# A nanobody against an Enterococcus PemK/MazF toxin

The target was a PemK/MazF family toxin from an Enterococcus type II toxin-antitoxin system.

Target sequence: MNNKNLIGEVRGSRFPYFNSTNQQIEFKSRPVLIINCEKEHGPCDLTVLPISTIPRRQNINSTYDIFIDISIYNKLSLKRNCFCRTNKVSTVHSGELTASAMGNIKIDYPKLYSEIITKFKVFTDEISPSQS

Starting nanobody sequence: EVQLVESGGGLVQPGGSLRLSCAASGFTSSFKYSGWFRQAPGQEREFVAAIRSDSSSIDYSDSAEGRFTISRDNAKNTVYLQMNSLKPEDTGVYFCARFNRGPGGKPKSVWGQGTQVTVSS

Co-folded model of the target and the binder:
């Protein structure tokens, strides 16, 4: 499989945590939007933006958090209205992704995808200021 | 029978560094992950960092990201946690673990005894 086909997909990314009720290490999935891959073939690192609810309103970043209304973006298998957090970029290994995509924003919602990428670029320019 | 022994804990001032070690004895090849968890008095044990056995995947908690580095030395069957820029809220008992991801069977883990880290002036 060419890892470039992952670009634009929303997938669960597995994350370990400790479940105090049963005293065991468990994994939970959180949605991420894949925006880049390290290489075309084989297991690799992926550049992702998190997709999450933001329960506390004061934590919403009005500049970089892009609202996802699931009634509009209903081809995504998201359970609740949420945000794509374009300034919370991170790296995940492709082996931590769920086997099935929850949807593909780049293919099904190209205007939303363009907005997300534009905000990500604004963020990267902010933290990497050019000489003036 | 797998046994894990942590070392490297101690008392350190804020802003300081510690390097934790977790030496494993016994046959560990059935575990896909090594990791660190911590527990402060009166609090629940929480995830800190994990590394896959082939080093292909590293995860950090939000509080550890950017300050802590997990690594492994397969020849010594040892996993490390380099902790920099330590804060008083990092105080607690640090446990290493070897574990697998469910659901390909029951979740299973092996734990060390823990090593105390205290960050205070």
């Amino acid at each position: 499989m060419n890892n470039k086909n992952l670009i634009g997909e929303v997938r669960g990314s597995r994350f370990p945590y400790f479940n105090s009720t049963n005293q065991q290490i468990e994994f939970k999935s959180r949605p991420v939007l894949i925006i880049n891959c390290e290489k075309e073939h084989g297991p690799c690192d992926l550049t992702v933006l998190p997709i999450s609810t933001i329960p506390r309103r004061q934590n919403i970043n009005s500049t970089y958090d892009i609202f996802i209304d699931i009634s509009i973006y209903n081809k995504l298998s998201l359970k609740r209205n949420c945000f794509c957090r374009t300034n919370k970029v991170s790296t995940v290994h492709s082996g931590e992704l769920t086997a099935s995509a929850m949807g593909n924003i780049k293919i099904d919602y190209p205007k939303l995808y363009s907005e997300i990428i534009t905000k990500f670029k604004v963020f990267t320019d902010e933290i990497s200021p050019s000489q003036s | 029978e797998v046994q894990l022994v942590e070392s490297g804990g101690g008392l350190v001032q804020p802003g300081g560094s510690l390097r934790l070690s977790c030496a494993a004895s016994g046959f560990t090849s059935s575990f896909k992950y090594s990791g660190w968890f911590r527990q402060a008095p009166g609090q629940e044990r929480e995830f800190v960092a994990a590394i896959r056995s082939d080093s292909s995947s590293i995860d950090y908690s939000d509080s550890a990201e950017g300050r802590f580095t997990i690594s492994r030395d397969n020849a010594k069957n040892t996993v490390y946690l380099q902790m920099n820029s330590l804060k008083p809220e990092d105080t607690g008992v640090y446990f290493c673990a070897r574990f697998n991801r469910g659901p390909g069977g029951k979740p299973k883990s092996v734990w060390g005894q823990g090593t105390q880290v205290t960050v205070s002036s």

All structures and binding outcomes here were computed predictions, and none was measured experimentally. Residues are numbered sequentially along each chain, without an antibody numbering scheme.

The site lay mostly on the toxin's strands, where Phe15, Pro16, Phe18, Ile25 and Phe27 formed a hydrophobic surface. The nanobody covered it with framework residues Phe37, Arg45, Phe47 and Trp111, together with its binding loops: Tyr33 in CDR1, Asp59 in CDR2, and Phe99 and Arg101 in CDR3. Beside this surface lay a more polar edge, including the toxin's Arg14, His93 and, in a helix, Glu96.

## CDR1 and CDR2 around the toxin's Glu96

Round 1 changed tyrosine 33 to arginine and arginine 52 to phenylalanine, and the predicted effect was negative. Tyr33 had rested against the toxin's Phe27 and hydrogen-bonded to Glu96, while Arg52 in CDR2 had only grazed the toxin's Gly95 and Glu96. The variant could not be placed reliably on the target, and neither mutation could be blamed individually. The starting design remained the running best.

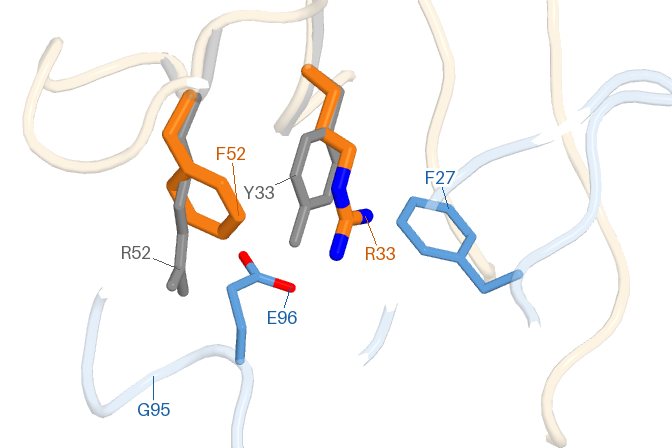
Tyrosine 33 to arginine and arginine 52 to phenylalanine, overlaid on the earlier pose, with old side chains gray, new ones orange, and toxin Phe27, Gly95 and Glu96 blue. The close-ups each come from a single predicted structure, whose polar contacts are dashed; the discussion ignores those that don't recur across predictions.

In round 2, arginine 52 to glycine was predicted to destabilize the complex. No dependable binding geometry emerged, and the arginine's faint contact with the toxin's Gly95 and Glu96 did little to explain the loss. Its positive charge may have been useful near the glutamate, or glycine may have loosened CDR2.

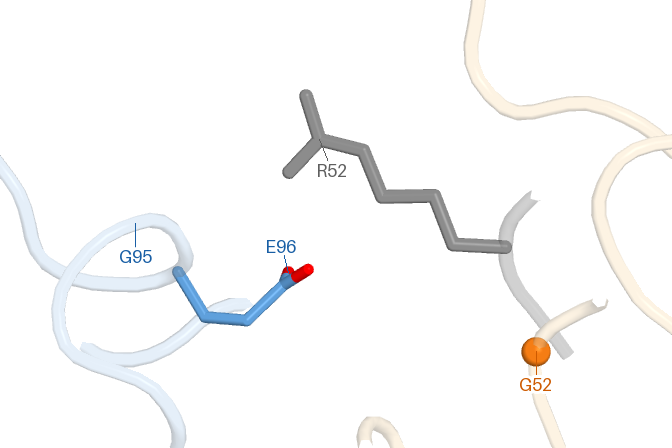
Arginine 52 to glycine, beside toxin Gly95 and Glu96.

Round 3 tried tyrosine 33 to tryptophan, with a strongly negative predicted effect. Tryptophan is aromatic too, but it is bulkier and lacks the hydroxyl with which tyrosine could bond to the toxin's Glu96. The variant's placement was too uncertain to show whether either difference mattered.

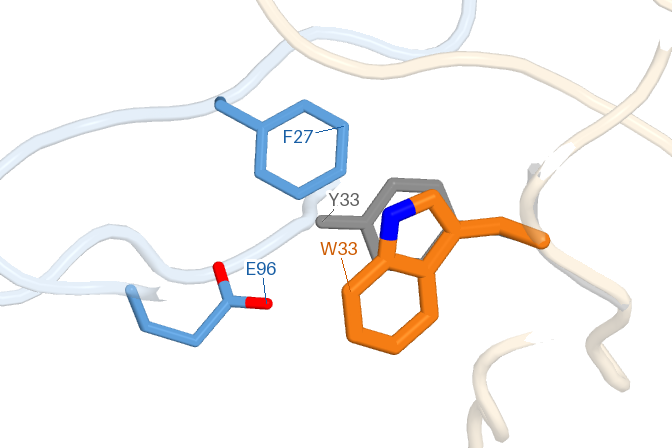
Tyrosine 33 to tryptophan, overlaid on the earlier pose near toxin Phe27 and Glu96.

In round 4, aspartate 59 to lysine was predicted to stabilize the complex. The aspartate had lain against the toxin's Phe15 and Pro16. The lysine instead hydrogen-bonded to the toxin's Ser13 and the backbone of Arg14, and leaned on Glu96. A longer, positive side chain plausibly suited an area offering oxygen acceptors and a nearby acid. Although the nanobody's Glu44 lost its packing against the toxin's Ser20, this variant became the running best.

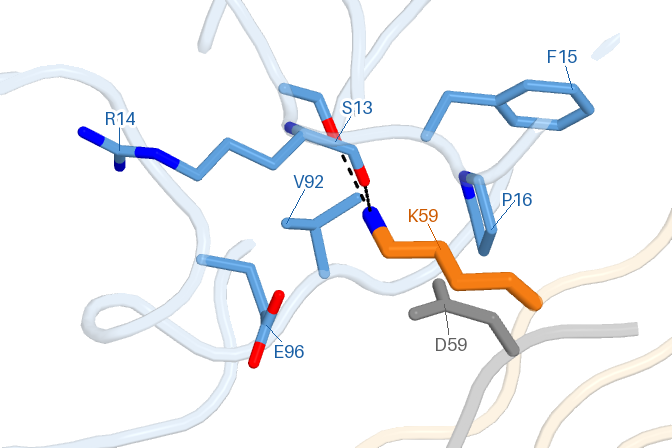
Aspartate 59 to lysine, among toxin Ser13, Arg14, Phe15, Pro16, Val92 and Glu96.

## CDR3 over the hydrophobic strands

Round 5 paired phenylalanine 99 to methionine with arginine 101 to tyrosine, and was predicted to destabilize the complex greatly. Phe99 had covered the toxin's Pro16, Ile25 and Phe27. Arg101 had touched the toxin's Arg14 and Phe27 and formed a salt bridge with Glu96. The variant had no trustworthy pose, and losing either the ring at 99 or the charge at 101 could have contributed.

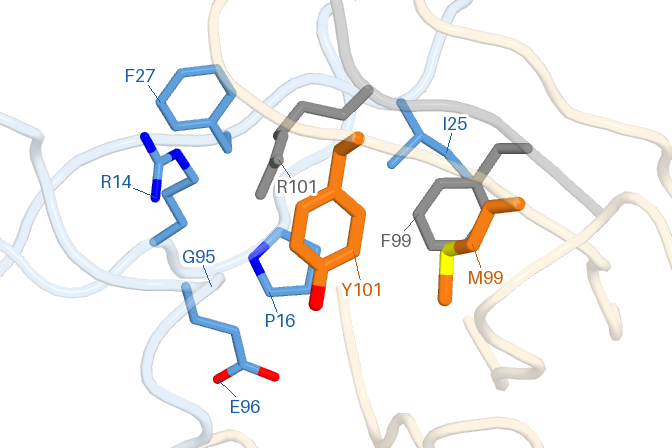
Phenylalanine 99 to methionine and arginine 101 to tyrosine, with toxin Arg14, Pro16, Ile25, Phe27, Gly95 and Glu96.

Alanine 50 to isoleucine and phenylalanine 99 to isoleucine came together in round 6, where the predicted effect was strongly negative. Ala50 in CDR2 had just reached the toxin's Pro16. Isoleucine might have crowded that spot or failed to replace the flat ring at 99, but the new contacts could not be established.

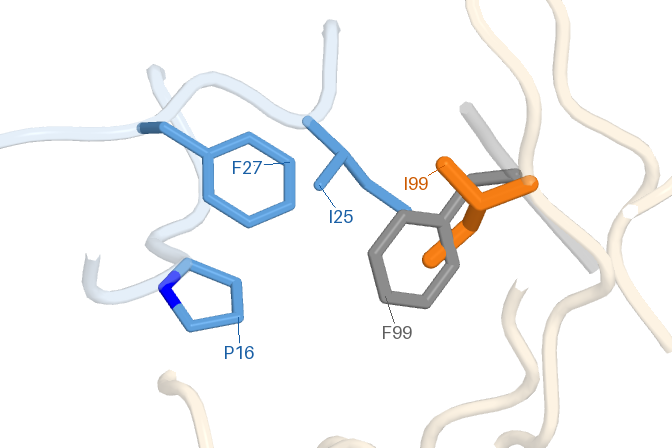
Phenylalanine 99 to isoleucine, overlaid on the earlier pose near toxin Pro16, Ile25 and Phe27.

Round 7 combined phenylalanine 99 to valine with asparagine 100 to glutamate, and a large destabilization was predicted. Asn100 had only brushed the toxin's Phe27. With no reliable pose to inspect, one possible reading was that valine covered too little of the hydrophobic surface, though the added charge could also have hurt.

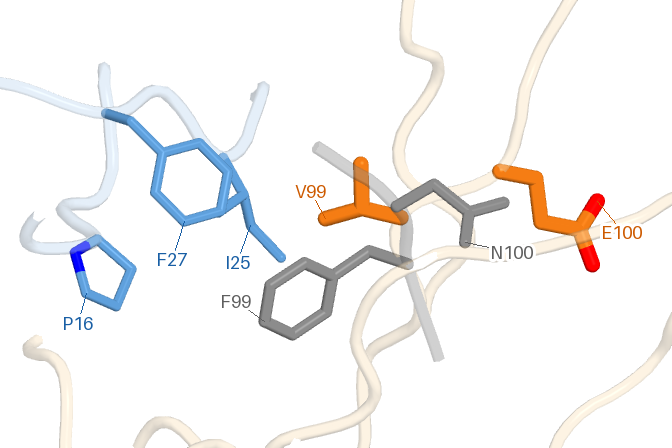
Phenylalanine 99 to valine and asparagine 100 to glutamate, facing toxin Pro16, Ile25 and Phe27.

For arginine 101 to proline, in round 8, the predicted effect was negative. Proline settled against the toxin's Ile25, Glu26 and Phe27, but gave up the salt bridge to Glu96. The arginine had sat close to the toxin's similarly charged Arg14, yet relieving that repulsion apparently did not repay what was lost.

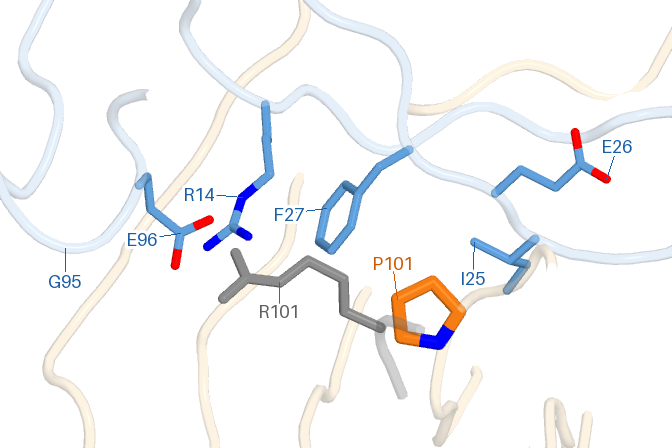
Arginine 101 to proline, with toxin Arg14, Ile25, Glu26, Phe27, Gly95 and Glu96.

## The polar edge and the neighboring core

Round 9 changed serine 57 to tyrosine in CDR2, which was predicted to destabilize the complex. In the running best, Ser57 lay against the toxin's Glu96. Tyrosine kept that contact and hydrogen-bonded to the backbone of the toxin's Arg14, while the nanobody's Lys59 lost both of those same interactions. A salt bridge from the nanobody's Asp62 to the toxin's Arg30 also disappeared. The large ring seemed to gain its bond by displacing a useful neighbor.

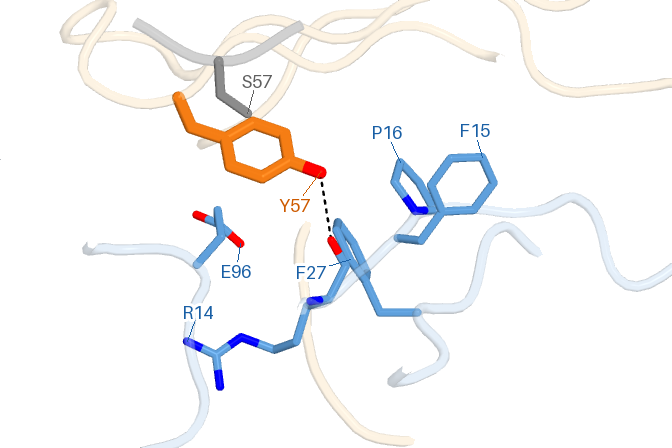
Serine 57 to tyrosine, near toxin Arg14, Phe15, Pro16, Phe27 and Glu96.

Round 10 revisited tyrosine 33 to tryptophan, now alongside Lys59, and the predicted effect was about neutral. Tryptophan contacted the toxin's Phe27 and Glu96 without the tyrosine's hydrogen bond. The same mutation had been very costly with Asp59, suggesting that the lysine anchored the interface enough to tolerate it. The running best kept Tyr33.

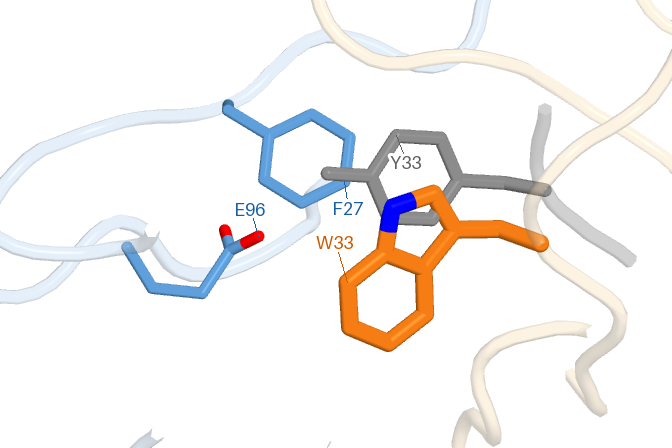
Tyrosine 33 to tryptophan, beside toxin Phe27 and Glu96.

Alanine 97 to phenylalanine, in round 11, was predicted to destabilize the complex severely. At the base of CDR3, the alanine had made only marginal contact with the toxin's Ile25. The variant found no convincing pose, perhaps because there was no room for a ring there.

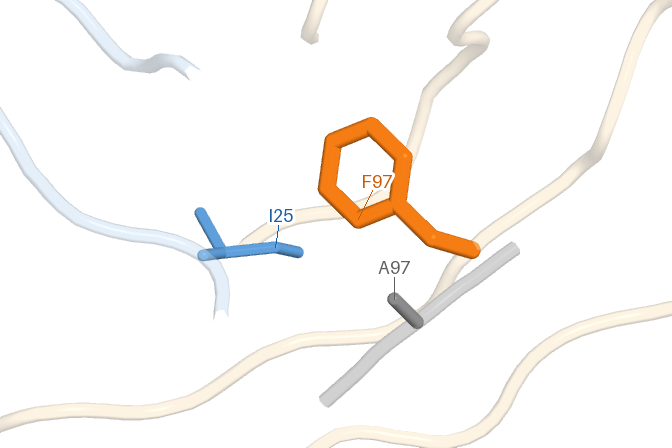
Alanine 97 to phenylalanine, near toxin Ile25.

Round 12 changed phenylalanine 99 to arginine, with a strongly negative predicted effect. Here the loss could be assigned to position 99 alone. The new contacts were uncertain, but a charged group was probably a poor substitute for a ring lying on the toxin's nonpolar Pro16, Ile25 and Phe27.

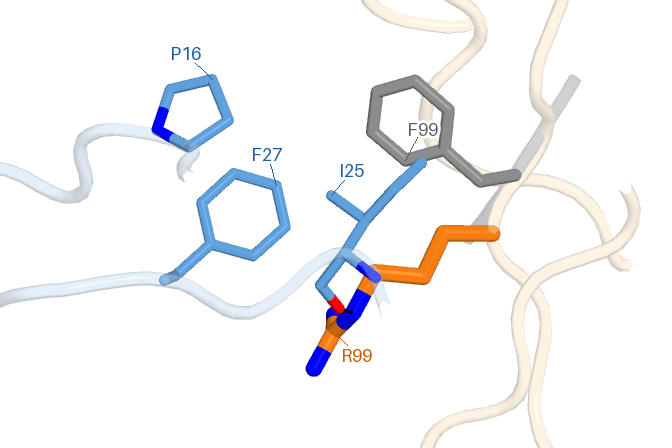
Phenylalanine 99 to arginine, facing toxin Pro16, Ile25 and Phe27.

In round 13, lysine 59 to aspartate together with arginine 101 to isoleucine was predicted to destabilize the complex greatly. The pair removed the lysine that bonded to the toxin's Ser13 and Arg14 and the arginine that bridged to Glu96, leaving no credible pose. Stripping positive charge from around that glutamate while adding an acid was a likely cause, though the two mutations' shares were unresolved.

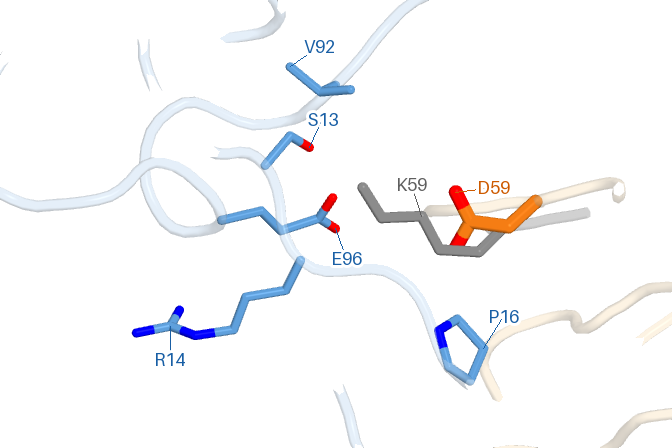
Lysine 59 to aspartate, among toxin Ser13, Arg14, Pro16, Val92 and Glu96.

Serine 57 to histidine, in round 14, left predicted stability essentially unchanged. The contact at this position moved from the toxin's Glu96 to His93, and the nanobody's Asp62 lost its salt bridge with the toxin's Arg30. These changes may have offset each other, and the histidine was not kept.

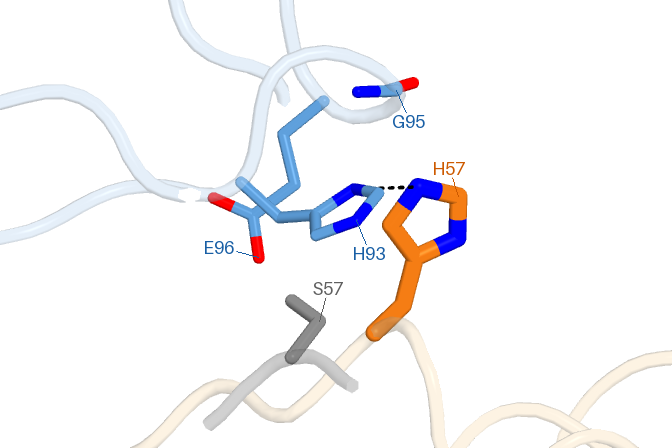
Serine 57 to histidine, near toxin His93, Gly95 and Glu96.

Round 15 tested tyrosine 33 to valine, and the predicted effect was strongly negative. The variant could not be positioned with confidence. Since tryptophan had been tolerated in this same design, valine was probably too short to span the toxin's Phe27 and Glu96 as an aromatic side chain did.

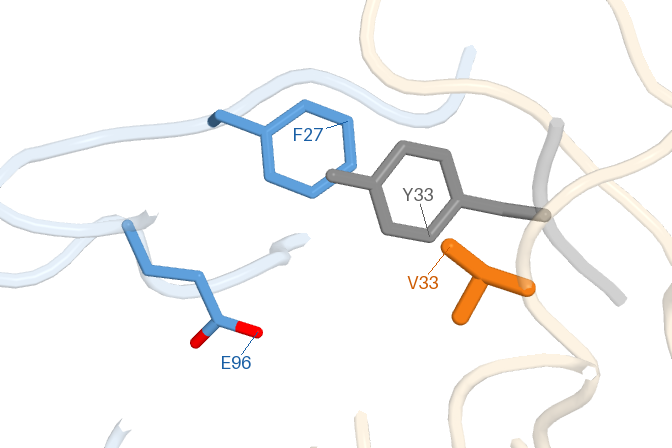
Tyrosine 33 to valine, beside toxin Phe27 and Glu96.

## CDR3 and CDR2 at the margins of the site

In round 16, arginine 101 to threonine was predicted to destabilize the complex. Threonine still touched the toxin's Phe27 but reached neither Arg14 nor Glu96. The nanobody's Lys59 exchanged its packing on that glutamate for a salt bridge, while Tyr33 came away from the toxin's Phe27. As with proline, a short, neutral residue seemed unable to do all of the arginine's work.

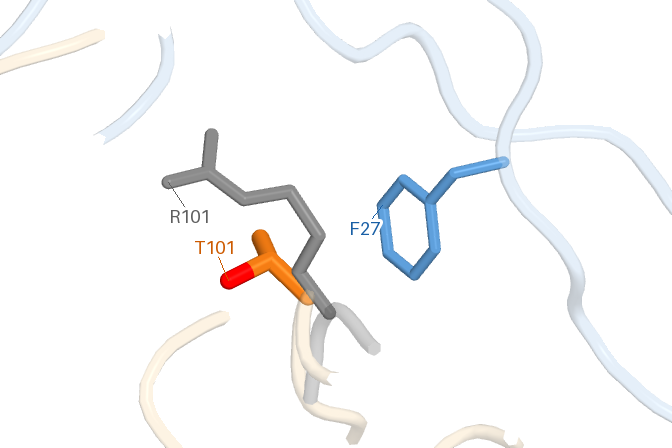
Arginine 101 to threonine near toxin Phe27, with the old binder overlaid on the new pose.

Round 17 combined serine 57 to glycine with proline 107 to alanine, and the predicted effect was strongly positive. Pro107 in CDR3 had made no lasting contact with the target, whereas alanine packed against the toxin's Ile25 and formed a backbone-to-backbone hydrogen bond with it. Proline lacks an amide hydrogen and restricts the backbone, so replacing it may have let the loop pair with the toxin's strand.

In CDR2, Gly57 gave up the serine's contact with the toxin's Glu96 and only skimmed Asp45 and Thr91. The nanobody's Arg52 gained packing and a hydrogen bond with the toxin's His93, possibly because glycine let the loop resettle, and Glu44 regained its packing on the toxin's Ser20. Lys59 lost its hydrogen bonds to the toxin's Ser13 and Arg14 and its packing on Glu96. Neither mutation was tested alone, so the credit belonged to the pair, and both were carried forward.

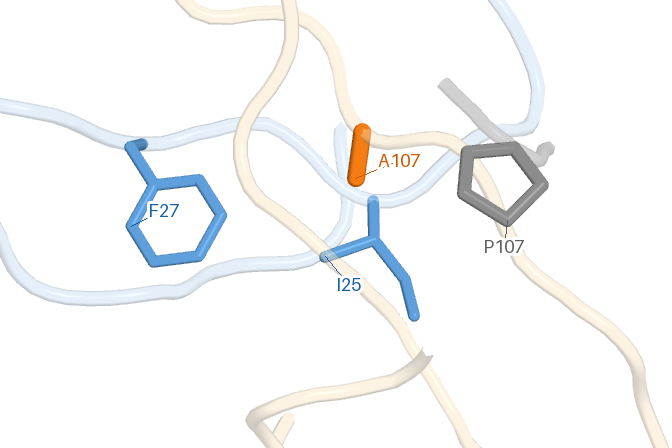
Proline 107 to alanine beside toxin Ile25 and Phe27, with the old binder overlaid on the new pose.

## The whole interface

The best design overall carried serine 57 to glycine, aspartate 59 to lysine and proline 107 to alanine. Its interface was modelled with confidence, and the combined predicted effect relative to the start was strongly positive.

Final nanobody sequence: EVQLVESGGGLVQPGGSLRLSCAASGFTSSFKYSGWFRQAPGQEREFVAAIRSDSSGIKYSDSAEGRFTISRDNAKNTVYLQMNSLKPEDTGVYFCARFNRGPGGKAKSVWGQGTQVTVSS

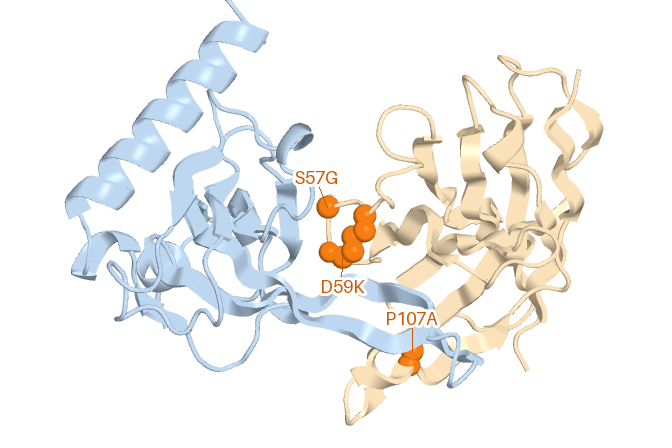
The final complex, with the toxin pale blue, the nanobody pale orange, and side chains that differ from the start as orange spheres.

The predictions favored an aromatic cover for the toxin's hydrophobic strands. Phe99 lay on the toxin's Pro16, Ile25 and Phe27, and every variant lacking it fared far worse, although only arginine was tested alone. Position 33 suited an aromatic residue, with tyrosine the safer choice. Framework residues Phe37, Arg45, Phe47 and Trp111 completed the cover but were never varied.

Around the toxin's Glu96 and His93, the predictions favored long, positive side chains at nanobody positions 52, 59 and 101. Their partners could shift: in the final complex, Lys59 rested on the toxin's Phe15 and Pro16 and held the salt bridge to Glu96, while Arg101 lay against the toxin's Arg14 and Phe27.

At the margins, the predictions favored small residues at 57 and 107, taken together. In that design, the nanobody's Gly105 and Ala107 paired with the backbone of the toxin's Phe27 and Ile25, while Ser55 and Ser56 hydrogen-bonded to the toxin's Asp45. The predictions argued against a bulky ring at 97, tyrosine at 57, valine at 33, an acid at 59, and giving up Phe99 or the arginines at 52 and 101.